# Side-chain swaps in a minibinder for alpha-L-rhamnosidase

The target is a bacterial alpha-L-rhamnosidase.

Target sequence: MKVSQLRCEYLDNPLGIDEREPRLSWIVTSEARGQRQTAYQIRVASDIDKLLSGKADLWDSGKVASDETVNVVYQGKPLVSRQRCFWQVRVWDKNSNVSKWSSSARWSMGLLNKEDWQSE

Starting binder: SFLMKIVKKLKKIASKKELKAVKKELKKIGAVLTPIVFNNPGVPEEIEYFGIEVGRAIRYLNV

The predicted pose of the binder on its target:
């Protein structure tokens, strides 16, 4: 199984997300008929080097038994204004085989406090 | 922000088809800005904030 099209608030690598607990989503594909996701793991880090070395300083979901690939709400460390977030996902199939980690994706937080914007 | 003011006004007067076209172009701008902002930690604040405004405009155009 392969994980692709990682999206944050249904956008590819968006800048300036205002939702403090943004929704994450991805697409799972398989050449094998009848395969499906049975679990996922999300890692989120504050920089790409931390992410790729496995240091998920913002969020590591661990293995979560779920077939959901949409509306997966961020539940990691509280995000601050302008936070840069880098993330990846891997999934388990019906045979308990784990996928490779997806390619890294990213999003950034907007200005989360009223005082950060003068006329919004 | 200037971009958000424009987009709010466009949403009042433009058709759904026209708004989808505007959103498509904003997504192209965002796609160019994203690697610039992420690959350059010292990016000027004005550029980073413009990227934030573009992202907000894309999400505001819920079409």
């Amino acid at each position: 199984m392969k994980v692709s099209q990682l999206r944050c608030e249904y956008l590819d690598n968006p800048l300036g997300i205002d939702e403090r607990e943004p929704r994450l989503s991805w697409i799972v594909t398989s050449e094998a008929r009848g395969q499906r996701q049975t679990a996922y793991q999300i890692r989120v880090a504050s920089d790409i080097d931390k992410l790729l070395s496995g240091k998920a300083d913002l969020w590591d979901s661990g293995k979560v038994a779920s077939d959901e690939t949409v509306n997966v709400v961020y539940q990691g460390k509280p995000l601050v204004s302008r936070q840069r977030c880098f993330w990846q996902v891997r999934v388990w199939d019906k045979n308990s085989n784990v996928s490779k980690w997806s390619s890294s994706a990213r999003w950034s937080m907007g200005l989360l406090n009223k005082e950060d914007w003068q006329s919004e | 922000s200037f971009l958000m003011k424009i987009v709010k006004k466009l949403k009042k007067i433009a058709s759904k088809k026209e708004l989808k076209a505007v959103k498509k172009e904003l997504k192209k701008i965002g796609a160019v800005l994203t690697p610039i902002v992420f690959n350059n930690p010292g990016v000027p604040e004005e550029i980073e904030y413009f990227g934030i405004e573009v992202g907000r405009a894309i999400r505001y155009l819920n079409v």

Every structure and binding effect here is a model's prediction, and experiments might show otherwise.

## Round 1: F38L

The binder's Phe38, in helix 2, rests against the target's Leu15, Arg84, Phe86, Arg106, Trp107 and Ser108. Can leucine do the same job?

Prediction: The swap is harmless, and the starting design remains the reference. Leucine loses Phe86 and Ser108 but keeps the rest, and a new hydrogen bond from binder Asn39 to target Arg106 may compensate.

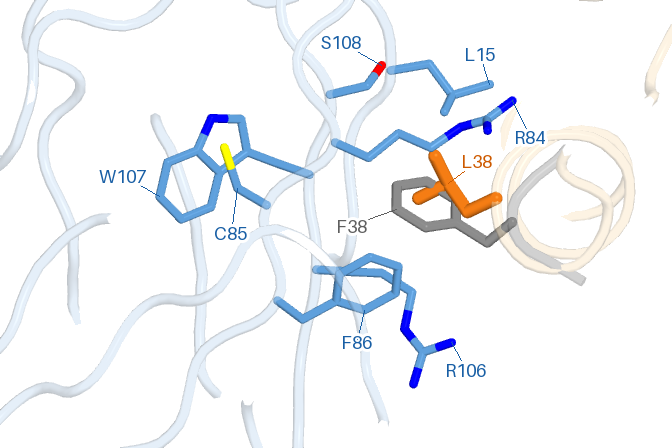
F38L beside target Leu15, Phe86 and Arg106, with the old side chain gray, the new one orange and target residues blue. Each close-up shows one of several predicted models, with close polar atoms joined by dashes; the discussion ignores those that don't recur across predictions.

## Round 2: T34S

Thr34, in the binder's helix 2, hydrogen-bonds to the backbone of target Asn13 and touches Arg106. What does removing its methyl group do?

Prediction: The modelled interaction gets stronger, and this becomes the reference. Serine keeps the hydrogen bond while losing the Arg106 contact. The contacts do not explain the gain.

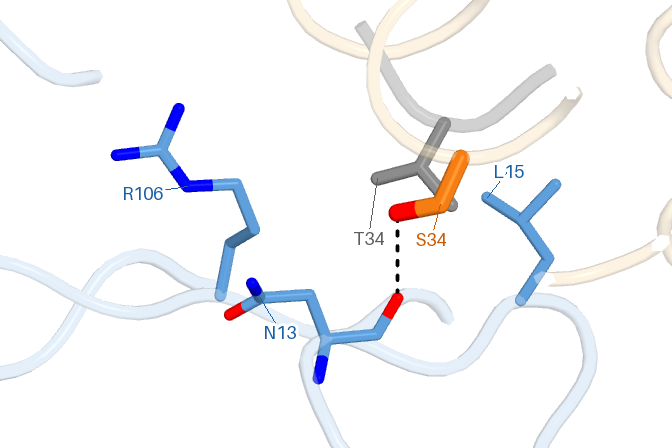
T34S with target Asn13, Leu15 and Arg106.

## Round 3: V37F

Binder Val37, in helix 2, touches target Leu15 and makes a backbone hydrogen bond to Arg84. What would an aromatic ring change?

Prediction: Modelled binding is about the same, so valine stays. Phenylalanine lies against both residues but loses the hydrogen bond, perhaps an even trade.

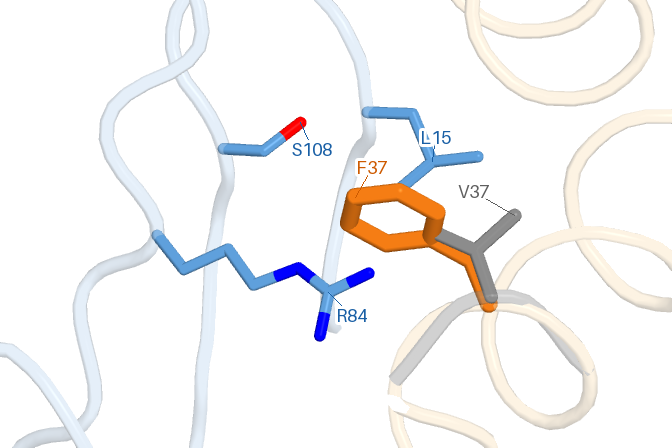
V37F with target Leu15 and Arg84.

## Round 4: Y49R

In helix 3, the binder's Tyr49 contacts the target's Arg82 and Leu111. How does arginine fare here?

Prediction: The variant binds worse in the model and is dropped. Arginine reaches target Gln118 and hydrogen-bonds to the Asp116 backbone, but its positive charge sits near Arg82, where repulsion probably outweighs those gains.

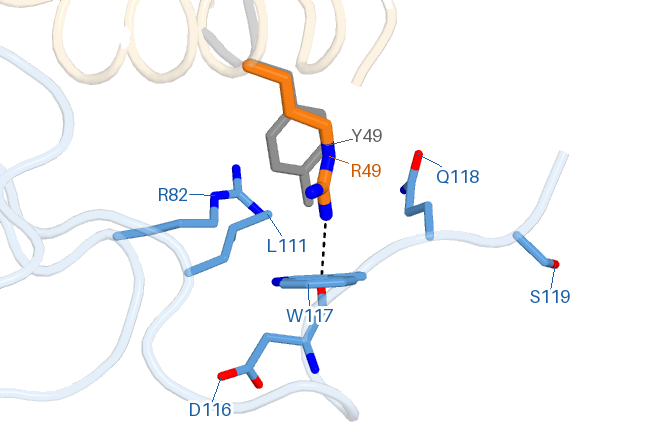
Y49R with target Arg82, Leu111, Asp116 and Gln118.

## Round 5: G55F

Binder Gly55, in helix 3, only grazes target Leu15. What happens when it acquires a large side chain?

Prediction: The modelled interaction gets much stronger, giving a new reference. The ring settles against target Pro14 and Leu15, probably burying nonpolar surface that glycine leaves uncovered.

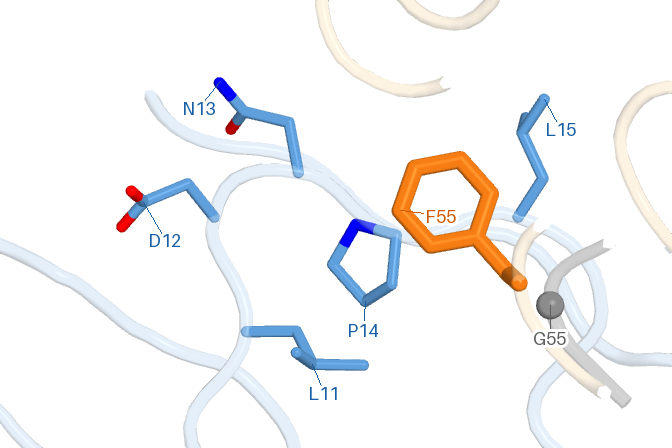
G55F with target Pro14 and Leu15.

## Round 6: N40H, E45D, E48Q, F55W

The binder's loop residue Asn40 brushes target Arg84. In helix 3, Glu45 and Glu48 form salt bridges with target Arg82, and Phe55 covers Pro14 and Leu15. What do these similar-looking replacements add up to?

Prediction: The set is predicted to be very harmful and is discarded. His40 remains marginal, Asp45 keeps its bridge, and Trp55 adds target Leu11. Gln48 loses its bridge, a plausible cause, though no swap is isolated.

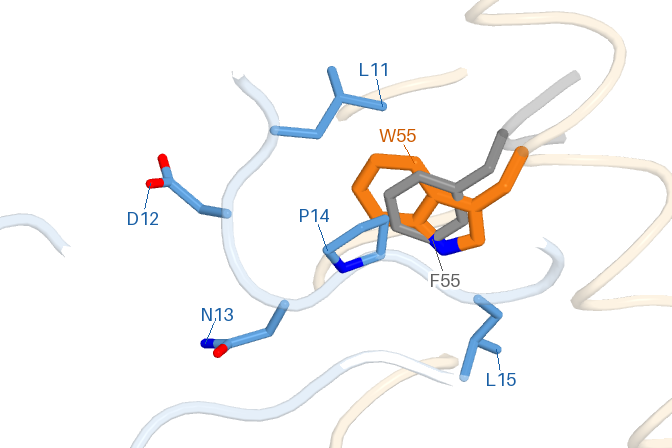
F55W with target Leu11, Pro14 and Leu15.

## Round 7: Y49F

Binder Tyr49 now lies against target Arg82 and Glu120. Does its hydroxyl matter?

Prediction: This variant is expected to bind far worse, so the reference stands. The model cannot place it with confidence, leaving no reliable contacts to explain the drop.

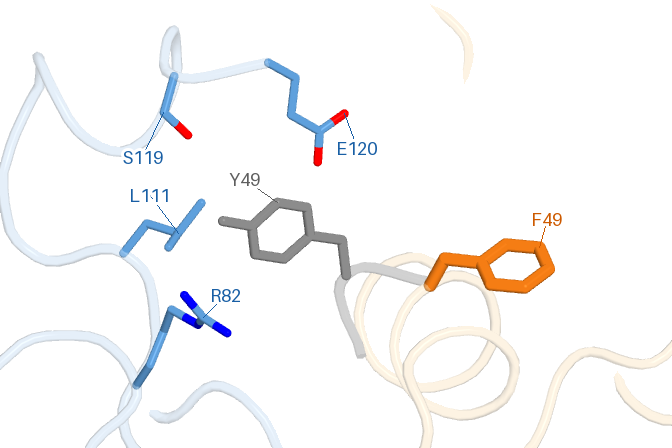
Y49F laid onto the earlier design's pose, with target Arg82 and Glu120.

## Round 8: E48W

Binder Glu48 pairs with target Arg82. Can a broad ring substitute for a charge?

Prediction: The modelled interaction weakens sharply, and glutamate stays. Tryptophan touches target Arg82 and Leu111, but this packing apparently cannot replace the salt bridge.

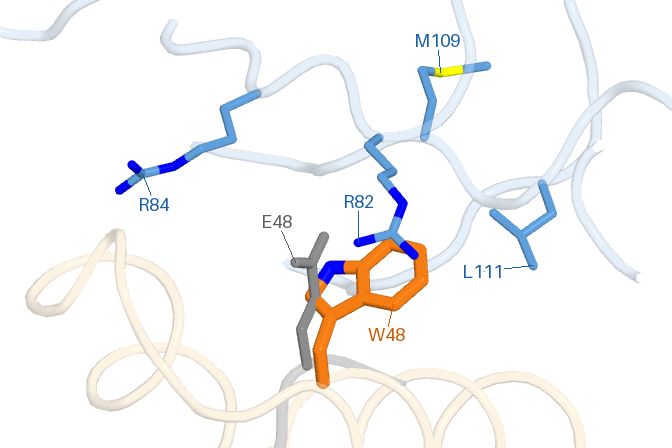
E48W with target Arg82 and Leu111.

## Round 9: K27I, P35D, Y49F, F50L

In the binder's helix 2, Lys27 skims target Leu11 and Pro35 has no stable contact. In helix 3, Tyr49 touches target Arg82 and Glu120, while Phe50 has no regular partner. How does this combination fare?

Prediction: It is predicted to be helpful, and all four swaps enter the reference. Asp35 forms a salt bridge with target Arg106, Phe49 keeps tyrosine's partners, and Ile27 and Leu50 make no lasting contact. Binder Arg59 gains bridges to target Glu9 and Glu19, while binder Arg56 loses its bridge to Asp18.

The new charge pairs may help, but no swap can take sole credit. Y49F is very harmful alone in the model, so its effect seems to depend on context.

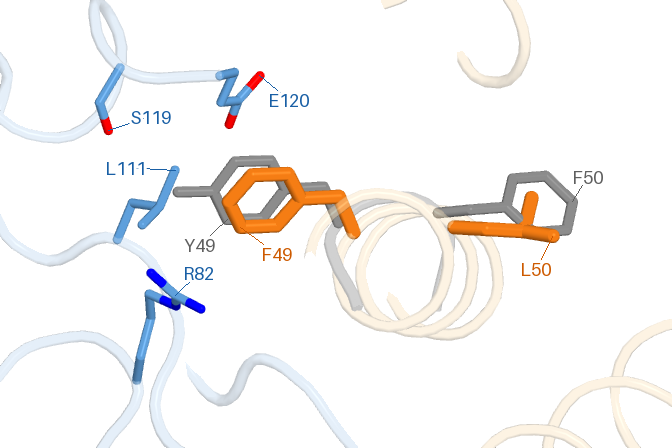
Y49F and F50L with target Arg82 and Glu120.

## Round 10: E48R

Binder Glu48 still bridges to target Arg82. What if its charge is reversed?

Prediction: Modelled binding gets weaker, and the swap is rejected. Like charges now meet, probably repelling each other, and binder Glu45 and Phe49 stop packing against Arg82.

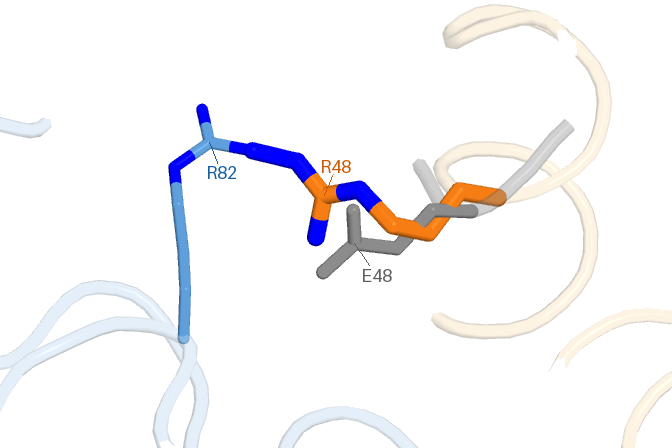
E48R with target Arg82.

## Round 11: D35G, E48Y, G51A, F55Q

Binder Asp35 and Glu48 pair with target Arg106 and Arg82, respectively. Binder Gly51, in helix 3, grazes target Leu15, and Phe55 covers Pro14 and Leu15. What follows from replacing all four?

Prediction: The design binds far worse in the model and is set aside. Its pose shifts. Tyr48 hydrogen-bonds to target Ser108 and the Met109 backbone, Gln55 bonds to the Leu15 backbone, and Ala51 still hardly touches. These gains probably cannot offset losing both salt bridges and the Pro14 contact.

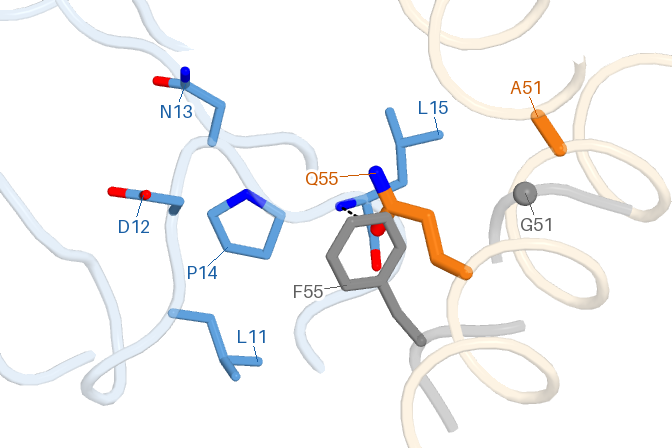
F55Q and G51A with target Pro14 and Leu15.

## Round 12: S34I, E48Y, F49K, G51L

Binder Ser34 bonds to target Asn13's backbone and touches Leu15, which binder Gly51 also brushes. Binder Glu48 and Phe49 both meet target Arg82. What does this set do?

Prediction: The expected effect is very harmful, and nothing is kept. No trustworthy pose emerges. Removing an acid and adding a base near Arg82 could contribute, but the cause is unresolved.

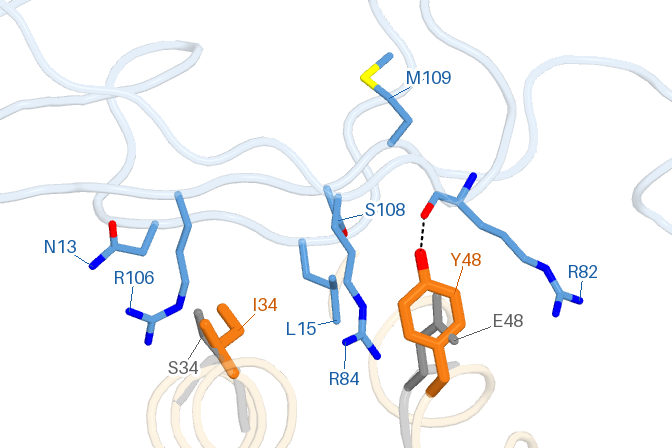
S34I and E48Y with target Asn13, Leu15 and Arg82.

## Round 13: V37M, F38Q, E45D, R59E

Binder Val37 and Phe38 sit by target Leu15 and Arg84, and binder Glu45 pairs with Arg82. Binder Arg59, in helix 3, bridges to target Glu9 and Glu19 and touches Leu11. How are these swaps received?

Prediction: The modelled interaction gets much weaker, so the reference holds. Met37 keeps valine's contacts and Asp45 keeps its bridge. Gln38 contacts only target Arg106, and Glu59 loses its bridges, making these two the likelier causes.

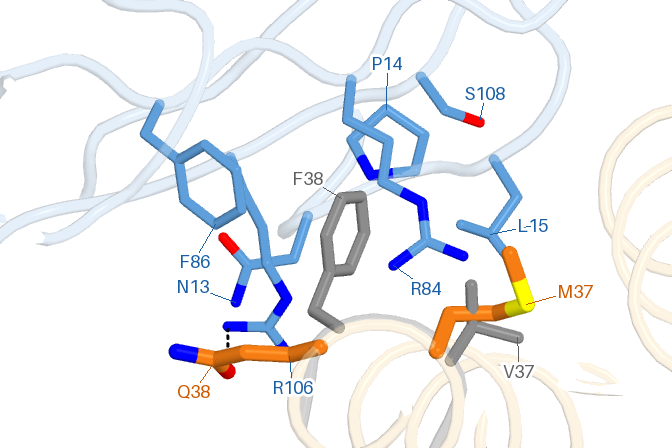
F38Q and V37M with target Leu15, Arg84, Phe86 and Arg106.

## Round 14: E48K

Would lysine serve where binder Glu48 pairs with target Arg82?

Prediction: Lysine is predicted to be very harmful and is not adopted. The placement is too uncertain to read contacts, though repulsion from Arg82 would fit round 10.

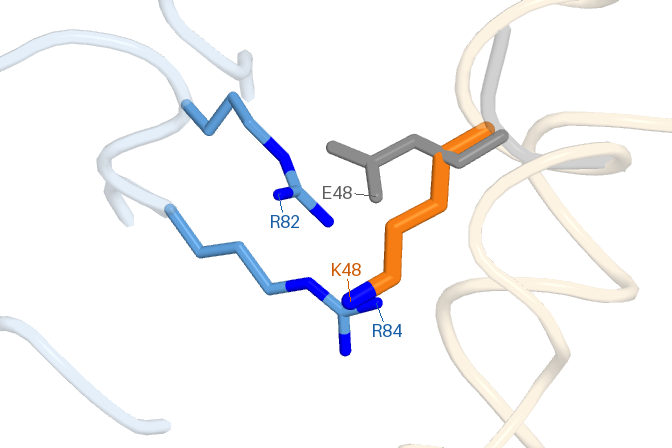
E48K laid onto the earlier design's pose, with target Arg82 and Arg84.

## Round 15: V37Y

Binder Val37 touches target Leu15 and bonds through its backbone to Arg84. What about a ring bearing a hydroxyl?

Prediction: Tyrosine is harmless in the model but no improvement, and valine remains. It keeps those contacts and adds packing and a hydrogen bond with Arg84. Extra contacts need not strengthen predicted binding.

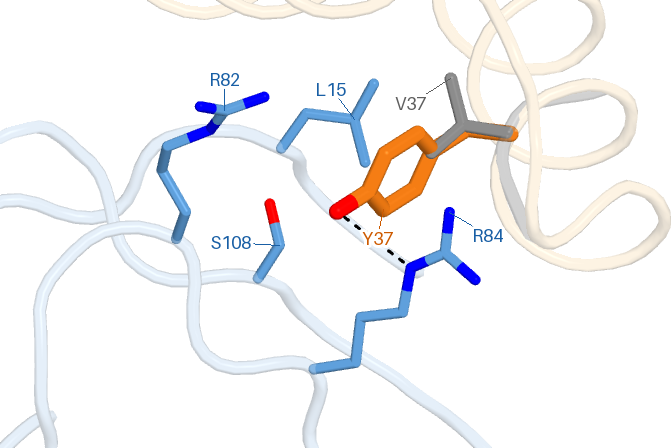
V37Y with target Leu15 and Arg84.

## Round 16: S34Y, E45R, I52M, R56A

Binder Ser34 bonds to target Asn13, and binder Glu45 pairs with Arg82. In helix 3, binder Ile52 covers target Leu15 and Gly16, while Arg56 just reaches Asp18. What is the combined effect?

Prediction: The variant is computed to bind much worse and goes no further. Tyr34 trades its Asn13 hydrogen bond for one to target Arg106, Met52 exchanges Leu15 for Gly110, and Ala56 loses contact. Arg45 puts positive charge beside Arg82, a likely but unisolated cost.

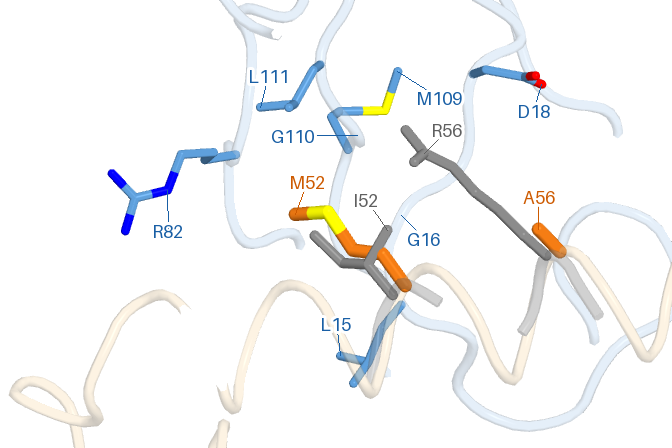
I52M and R56A with target Leu15, Gly16, Asp18 and Gly110.

## Round 17: E48M

Can a flexible, neutral side chain replace binder Glu48 opposite target Arg82?

Prediction: The modelled interaction weakens, leaving the reference unchanged. Methionine touches Arg82 without a salt bridge. Since even this neutral swap costs something, the attraction itself probably matters.

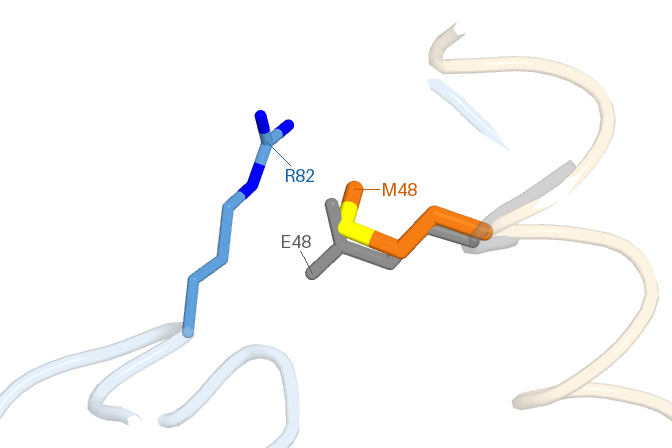
E48M with target Arg82.

## Round 18: R59W

Binder Arg59 pairs with target Glu9 and Glu19 and leans on Leu11. How does tryptophan compare?

Prediction: It is predicted to bind worse, and arginine is retained. Tryptophan finds no stable contact, suggesting that this acidic patch suits a long, positive side chain.

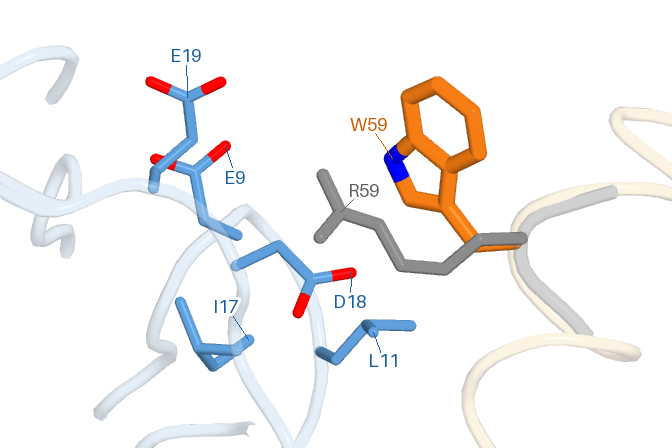
R59W with target Glu9, Leu11 and Glu19.

## The final design

The best design is the reference from round 9, carrying K27I, T34S, P35D, Y49F, F50L and G55F. It is predicted to bind far better than the start, with a confidently modelled interface.

Final binder: SFLMKIVKKLKKIASKKELKAVKKELIKIGAVLSDIVFNNPGVPEEIEFLGIEVFRAIRYLNV

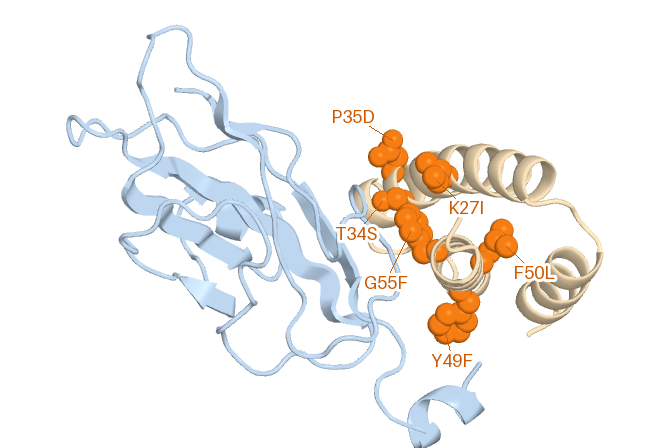
The final complex, with the target pale blue, the binder pale orange and side chains that differ from the start as orange spheres.

## What this target wants

The predictions favor nonpolar cover around the target's Pro14 and Leu15, above all from binder Phe55, alongside Phe38 and Ile52. Binder position 38 tolerates leucine, and position 37 accepts valine, phenylalanine or tyrosine. At position 34, serine is preferred to threonine and bonds to target Asn13's backbone.

They also favor complementary charges: binder Glu48 and Glu45 against target Arg82, binder Arg59 against Glu9 and Glu19, and possibly binder Asp35 against Arg106. Glu48 has the firmest support, since every single swap there weakens predicted binding. Binder position 49 suits an aromatic ring, with the choice depending on the other swaps.

The predictions argue against positive charges near target Arg82, and against giving up the salt bridges at binder positions 48 and 59 for hydrophobic bulk.